# Mutating a nanobody against a bacterial aspartyl protease

An exposed stretch of β-strands poses a mixed chemical problem. Its nonpolar side chains lie among backbone groups that need hydrogen-bond partners and charged groups that are costly to take out of water. A nanobody (VHH) faced such a surface, with its neighbouring loops and a short stretch of helix, on a bacterial aspartyl protease. All structures and changes in binding described here were predicted by computation rather than measured.

Target sequence: MGMTYIQLKVANPKLARKSVSQRFLVDSGAIYTVAPNSILKRLGIKPHSKRVFTLANGETAERQVGDALFAYRGQMAASPVVFGEKNDSNLLGTVTLESMGFILDPLQRELKTLPMNLVAFR

Starting nanobody: ELQLVESGGGLVQAGGSLTVSCAASGRLSMYYALGWSRQAPGKERELVAVIQSDGNTRYADTVKGRFTISRDNAKNTLYLQMNSLKPEDTAMYYCAAYTVDDDIKIYWGQGTQVTVSG

The predicted pose of the binder on its target:
Amino acid sequence: MGMTYIQLKVANPKLARKSVSQRFLVDSGAIYTVAPNSILKRLGIKPHSKRVFTLANGETAERQVGDALFAYRGQMAASPVVFGEKNDSNLLGTVTLESMGFILDPLQRELKTLPMNLVAFR
Amino acid sequence: ELQLVESGGGLVQAGGSLTVSCAASGRLSMYYALGWSRQAPGKERELVAVIQSDGNTRYADTVKGRFTISRDNAKNTLYLQMNSLKPEDTAMYYCAAYTVDDDIKIYWGQGTQVTVSG
């Protein structure tokens, strides 16, 4: 599929552990960032709450939520992160993207340099 | 290297108010996230409040509606206004700055003690 992916550094805002680089699908339709449970546990990030989400099939699901630091191209933000379960995509949501000072370029410009690749949306 | 120095802690009665401050040796960039965390004896450090470079703020549920994080760029200072204080708010309060160098780094201050008596 023609999808936009970027690598972000993810870190624990409460512990001085080394960050993990994780690939995310940039999704302007997603509010919250979803990351693999395994990397969040490796970082020592603990959930502080649960939220109910509506899945693509219309059903609801409960997921754990914590806080993470995200960094990309010299920008960073602290934002909520959803603990992804087995079949969840790793999504970069609008809360995180905008908190780092990025927006999805409607002209499909490269987030790094021009041009990036034809399937990447920056 | 960024240095952070907290001040303004002290003893306060339950229901009272207190503002703690964090002075920075370097410029607090709008590209940093800044925050307050706290640690009570025998407990894990808790993230209390975060302010991002865009001005967006987030709070722990335990303090939401009572605490306000802010910054003053002219004074290069981060603040935490604490209202309606409870004994459970007794802790060492730490200022944090989050930055990117080769990797994500966290700069901590030494902390300021807030003690809330019943």

Numbering runs sequentially along each chain, without an antibody scheme. At the start, the binder's CDR2 loop lay against target residues Ala77 to Pro80, while its CDR3 loop and parts of its framework gathered around target Pro13 and Lys14. Each variant was made from, and compared with, the best design up to that point, called the working design.

## I106L

With I106L in CDR3, predicted affinity fell. Binder Ile106 had rested against target Pro13, but the leucine variant could not be placed with confidence. The two residues are isomers, so the position of the branch may have mattered. Isoleucine stayed.

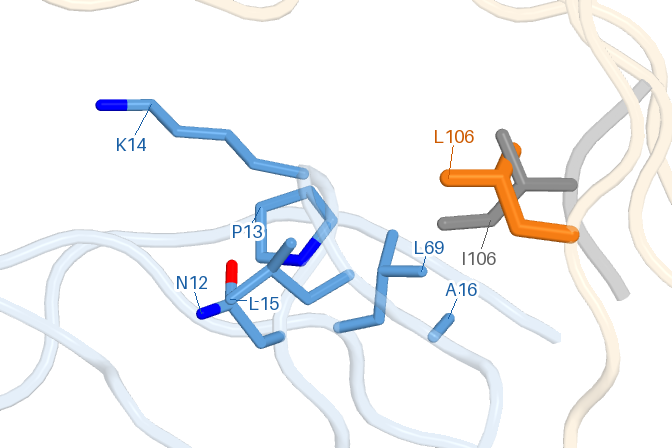
I106L near target Pro13, Lys14 and Leu15, with the old side chain gray, the new one orange and target residues blue. These views use one predicted model apiece and draw its polar contacts as dashes; the discussion ignores those that don't recur across predictions.

## R58F

The CDR2 mutation R58F made predicted binding far stronger. Binder Arg58 had hydrogen-bonded to the backbone of target Ala78 and touched Ser79 and Pro80. Phenylalanine gave up that bond but lay against all of these residues, plus target Asp67. An uncharged side chain probably covered this patch at a lower cost in lost hydration. R58F entered the working design.

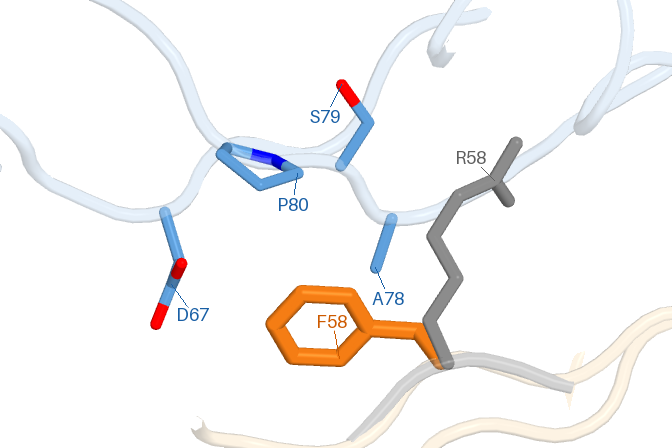
R58F beside target Asp67, Ala78, Ser79 and Pro80, with the old binder laid onto the new pose.

## Y98H

Y98H, in CDR3, underperformed severely in silico and was dropped. Binder Tyr98 had hydrogen-bonded to the backbone of target Pro13 while pressing against Pro13, Leu69 and Met76. No reliable complex emerged with histidine, whose shorter, more polar side chain presumably could not do both jobs.

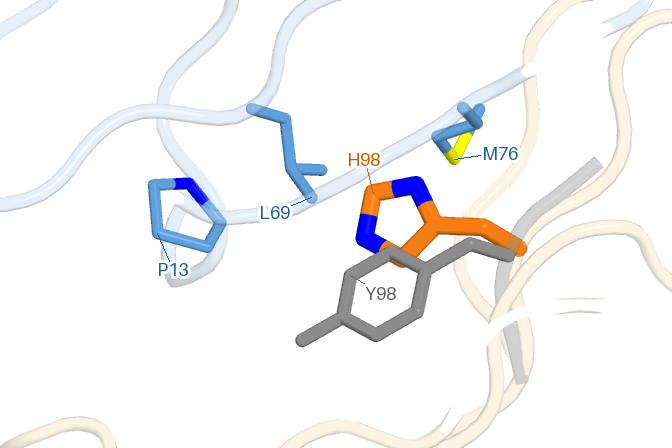
Y98H laid onto the earlier pose, near target Pro13, Leu69 and Met76.

## Q52I

Predicted binding was weaker with Q52I in CDR2. Binder Gln52 had touched target Met76 and Ala77 and hydrogen-bonded to the Ser99 backbone. Isoleucine, whose side chain cannot hydrogen-bond, kept only the Ala77 contact, and binder Asn56 lost its own bond to target Ser99. Glutamine was retained.

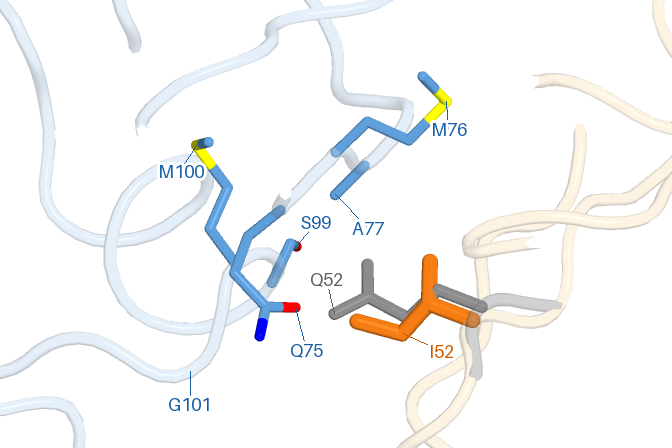
Q52I with target Met76, Ala77 and Ser99.

## D54W

D54W, also in CDR2, left predicted affinity essentially unchanged. Binder Asp54 had only grazed target Gln75 and Gly101, whereas tryptophan spread across Glu98 to Gly101. Losses elsewhere, including a hydrogen bond from binder Asn56 to the target Glu98 backbone, may have cancelled the added packing. The mutation was not adopted.

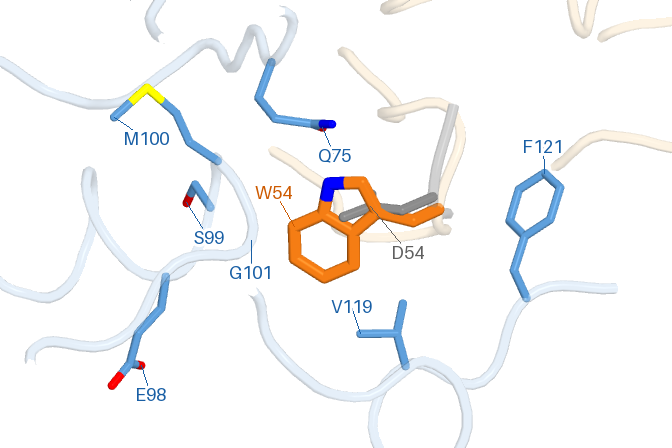
D54W with target Gln75 and Glu98 to Gly101.

## D102S

The CDR3 variant D102S performed on a par with the working design in silico and was set aside. Binder Asp102 had hydrogen-bonded to target Lys9 through its own backbone, while serine hardly reached that residue. The acidic side chain apparently contributed little.

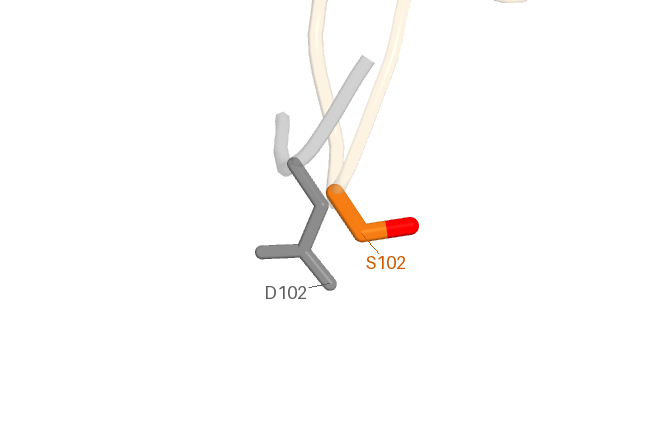
D102S, with no target residue close enough to draw.

## D54S

Predicted affinity rose with D54S. Where aspartate had made only glancing contact, binder Ser54 hydrogen-bonded to the backbone of target Ser99, replacing binder Gln52 and Asn56 in that role. Gln52 switched to the target Ala78 backbone, and binder Ser53 gained a bond to target Gln75. The small hydroxyl side chain seemed to allow a better polar network. D54S joined R58F in the working design.

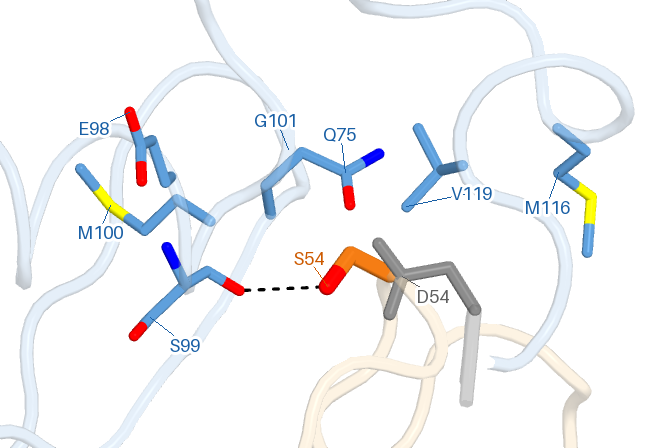
D54S with target Gln75, Glu98 and Ser99.

## A33L

A33L, in CDR1, was expected to reduce affinity and was not kept. Binder Ala33 had touched target Met76, and leucine reached Ala77 as well. However, binder Gln52 left target Ala77 and moved its hydrogen bond from the Ala78 backbone to that of Met76, while binder Ser53 lost target Gln75. The extra bulk probably crowded CDR2.

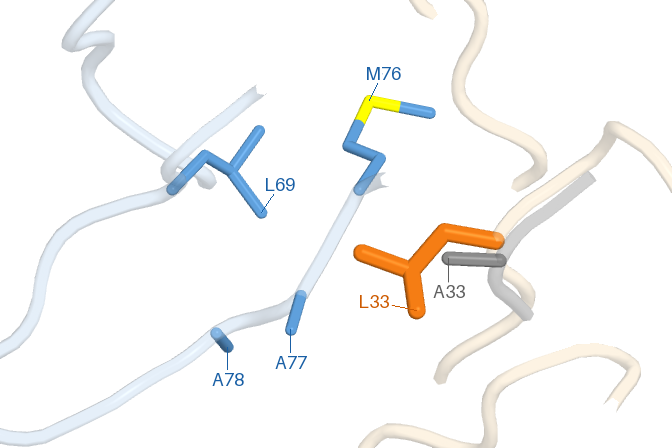
A33L with target Leu69, Met76, Ala77 and Ala78.

## F58L

F58L made little difference to predicted binding. Binder Leu58 lost the ring's contact with target Asp67 but still covered Ala78, Ser79 and Pro80, suggesting that this patch did not require an aromatic partner. The working design kept phenylalanine.

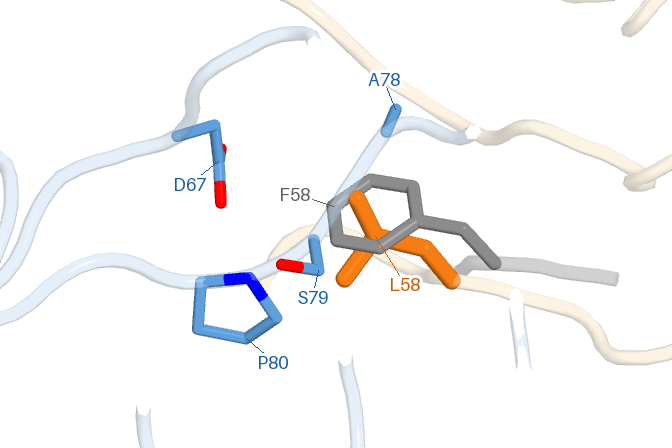
F58L with target Asp67, Ala78, Ser79 and Pro80.

## I106W

Predicted affinity fell steeply with I106W, which was discarded. In the working design, binder Ile106 now leaned on target Leu15. The variant yielded no trustworthy arrangement, so contacts could not explain the loss, though the large indole may have fitted poorly beside this target loop.

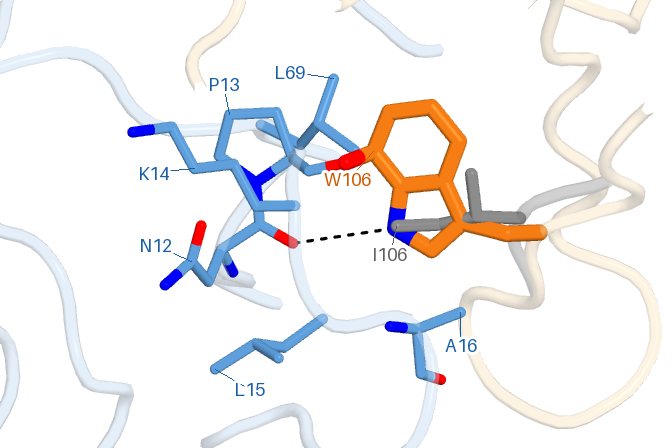
I106W with target Pro13, Lys14 and Leu15.

## F58K

F58K underperformed by a wide margin in silico. Binder Phe58 had covered target Asp67 and Ala78 to Pro80, whereas lysine left the binding mode uncertain. A nearby acid does not guarantee a useful salt bridge: as with the original arginine, partly burying a charge probably cost too much. Phenylalanine remained.

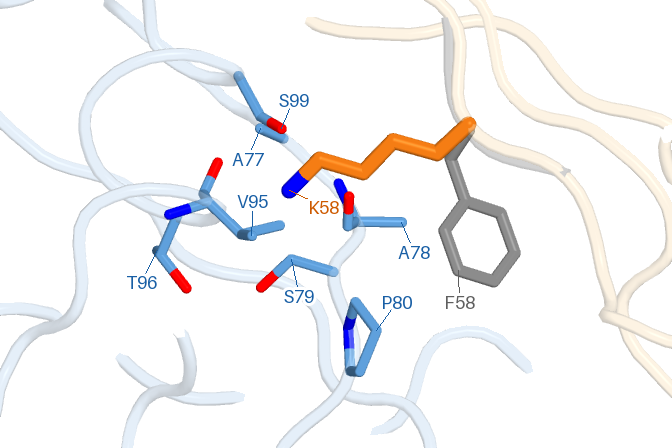
F58K laid onto the earlier pose, near target Ala78, Ser79 and Pro80.

## F58M

Predicted affinity held steady with F58M. Binder Met58 touched target Asp67, Ala78, Ser79 and Pro80, just as phenylalanine had. Elsewhere, CDR3 gained packing while binder Asp61 lost a salt bridge to target Arg51. A flexible nonpolar chain appeared to be an adequate substitute for the ring, but it was not carried forward.

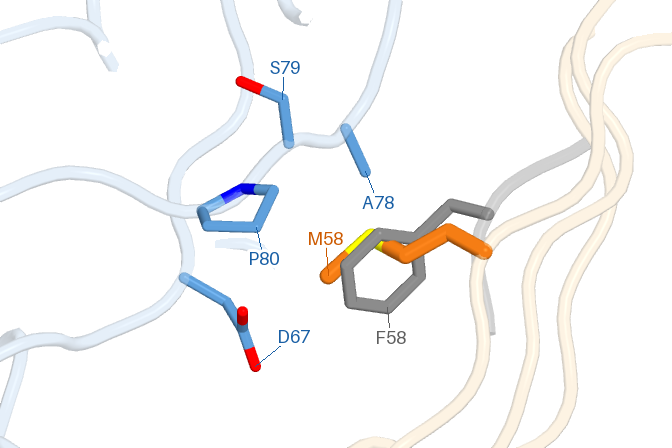
F58M with target Asp67, Ala78, Ser79 and Pro80.

## V50W

With V50W in CDR2, predicted binding was much weaker. Binder Val50 had sat against target Ala78, and the variant could not be modelled convincingly on the target. There may have been no room for tryptophan where valine already spanned the gap. Valine stayed.

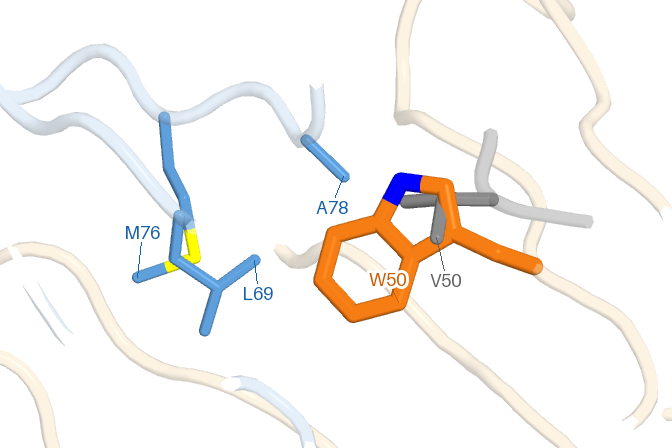
V50W with target Leu69, Met76 and Ala78.

## Y98I

Y98I was expected to reduce affinity greatly and was rejected. It removed the binder ring that met target Pro13, Leu69 and Met76, and no dependable complex resulted. Isoleucine lacks tyrosine's reach and hydroxyl, so nonpolar character alone seemed insufficient.

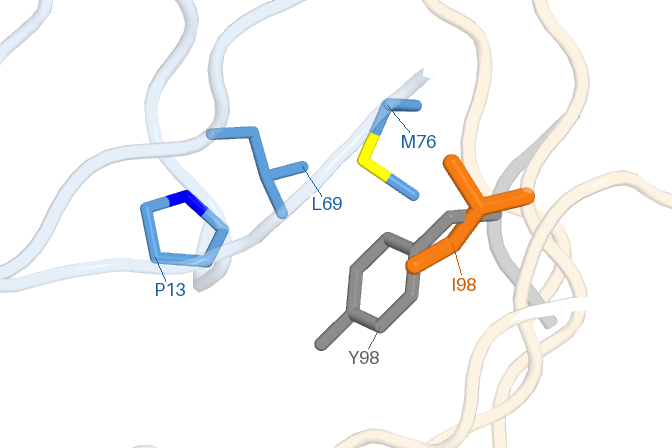
Y98I with target Pro13, Leu69 and Met76.

## Y98R

Y98R lowered predicted affinity sharply. The variant's placement was unreliable, but arginine would have brought a charge to the nonpolar target patch of Pro13, Leu69 and Met76, a likely mismatch despite its length. The binder kept Tyr98.

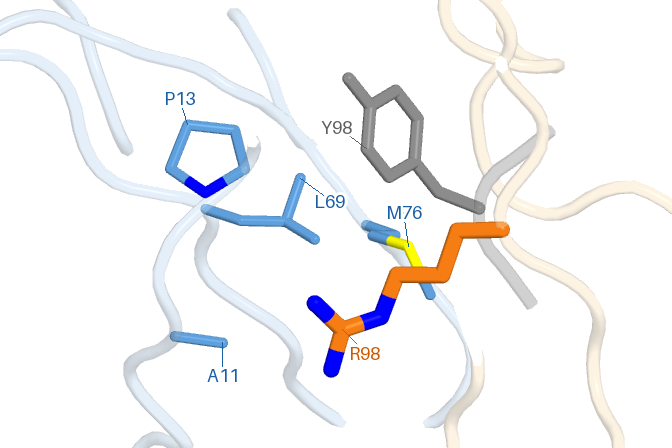
Y98R laid onto the earlier pose, near target Ala11, Pro13, Leu69 and Met76.

## Q52L

The Q52L variant underperformed heavily in silico and went no further. Binder Gln52 had touched target Ala77 and Ser99 and hydrogen-bonded to the Ala78 backbone. Leucine offered only packing, against target Met76 and Ala77, and binder Ser53 and Ser54 lost their bonds to target Gln75 and Ser99. As with isoleucine, removing the amide appeared to unsettle neighbouring hydrogen bonds.

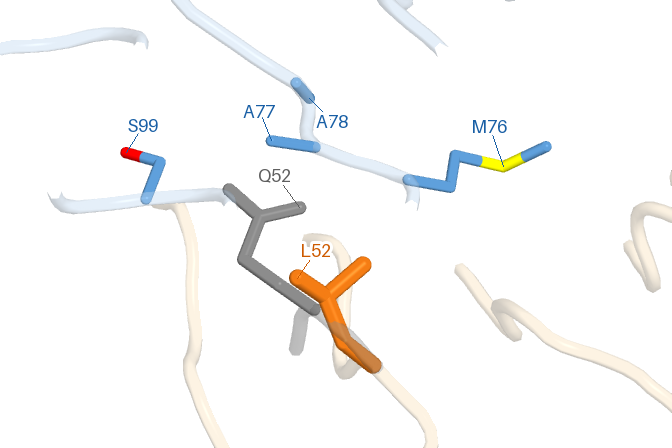
Q52L with target Met76, Ala77, Ala78 and Ser99.

## Q52N

Q52N outperformed the working design in silico and was carried forward. In place of glutamine's bond to target Ala78, binder Asn52 hydrogen-bonded to the backbones of target Met76 and Ser99. Binder Ser54 left target Ser99 and took over the Gln75 bond from binder Ser53, while binder Asn56 lost its bond to target Glu98. The shorter amide plausibly fitted better between the target's strand and helix.

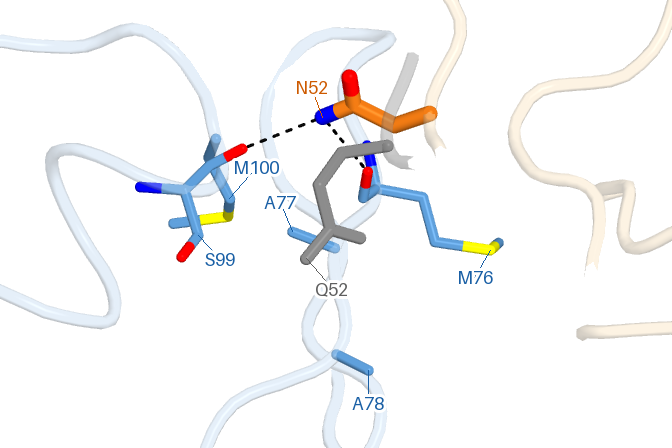
Q52N with target Met76, Ala77, Ala78 and Ser99.

## Q52N+D54S+R58F

The best design overall carried Q52N+D54S+R58F. Its predicted binding was far stronger than that of the starting nanobody, and its interface was modelled with confidence.

Final nanobody: ELQLVESGGGLVQAGGSLTVSCAASGRLSMYYALGWSRQAPGKERELVAVINSSGNTFYADTVKGRFTISRDNAKNTLYLQMNSLKPEDTAMYYCAAYTVDDDIKIYWGQGTQVTVSG

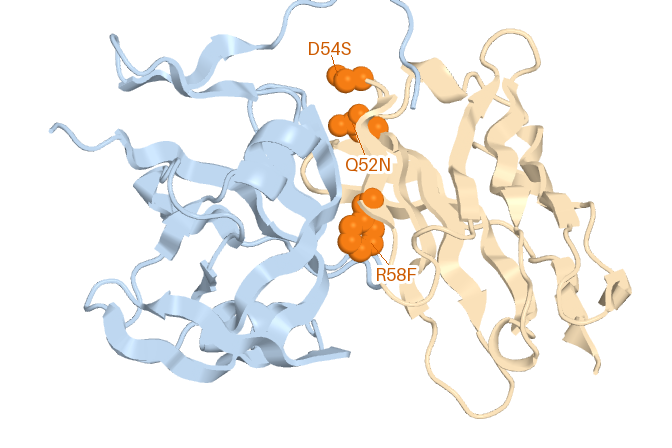
The final complex, with the target pale blue, the binder pale orange and the Q52N+D54S+R58F side chains as orange spheres.

## What the predictions favored

In CDR3, the predictions favored tyrosine at binder position 98, covering target Pro13, Leu69 and Met76 while hydrogen-bonding to the backbone. Histidine, isoleucine and arginine all fell far short. At binder position 106, beside target Lys14 and Leu15, isoleucine was preferred to leucine and tryptophan.

In CDR2, binder position 58 did best with a sizeable nonpolar side chain over target Ala78 to Pro80, with phenylalanine, leucine and methionine about equal. Binder positions 52 and 54 favored short, neutral hydrogen-bonding residues: asparagine for the backbones of target Met76 and Ser99, and serine for target Gln75.

The predictions argued against a positive charge at binder position 58, an aliphatic residue at 52, and added bulk at 33 or 50, where small side chains already reached the target.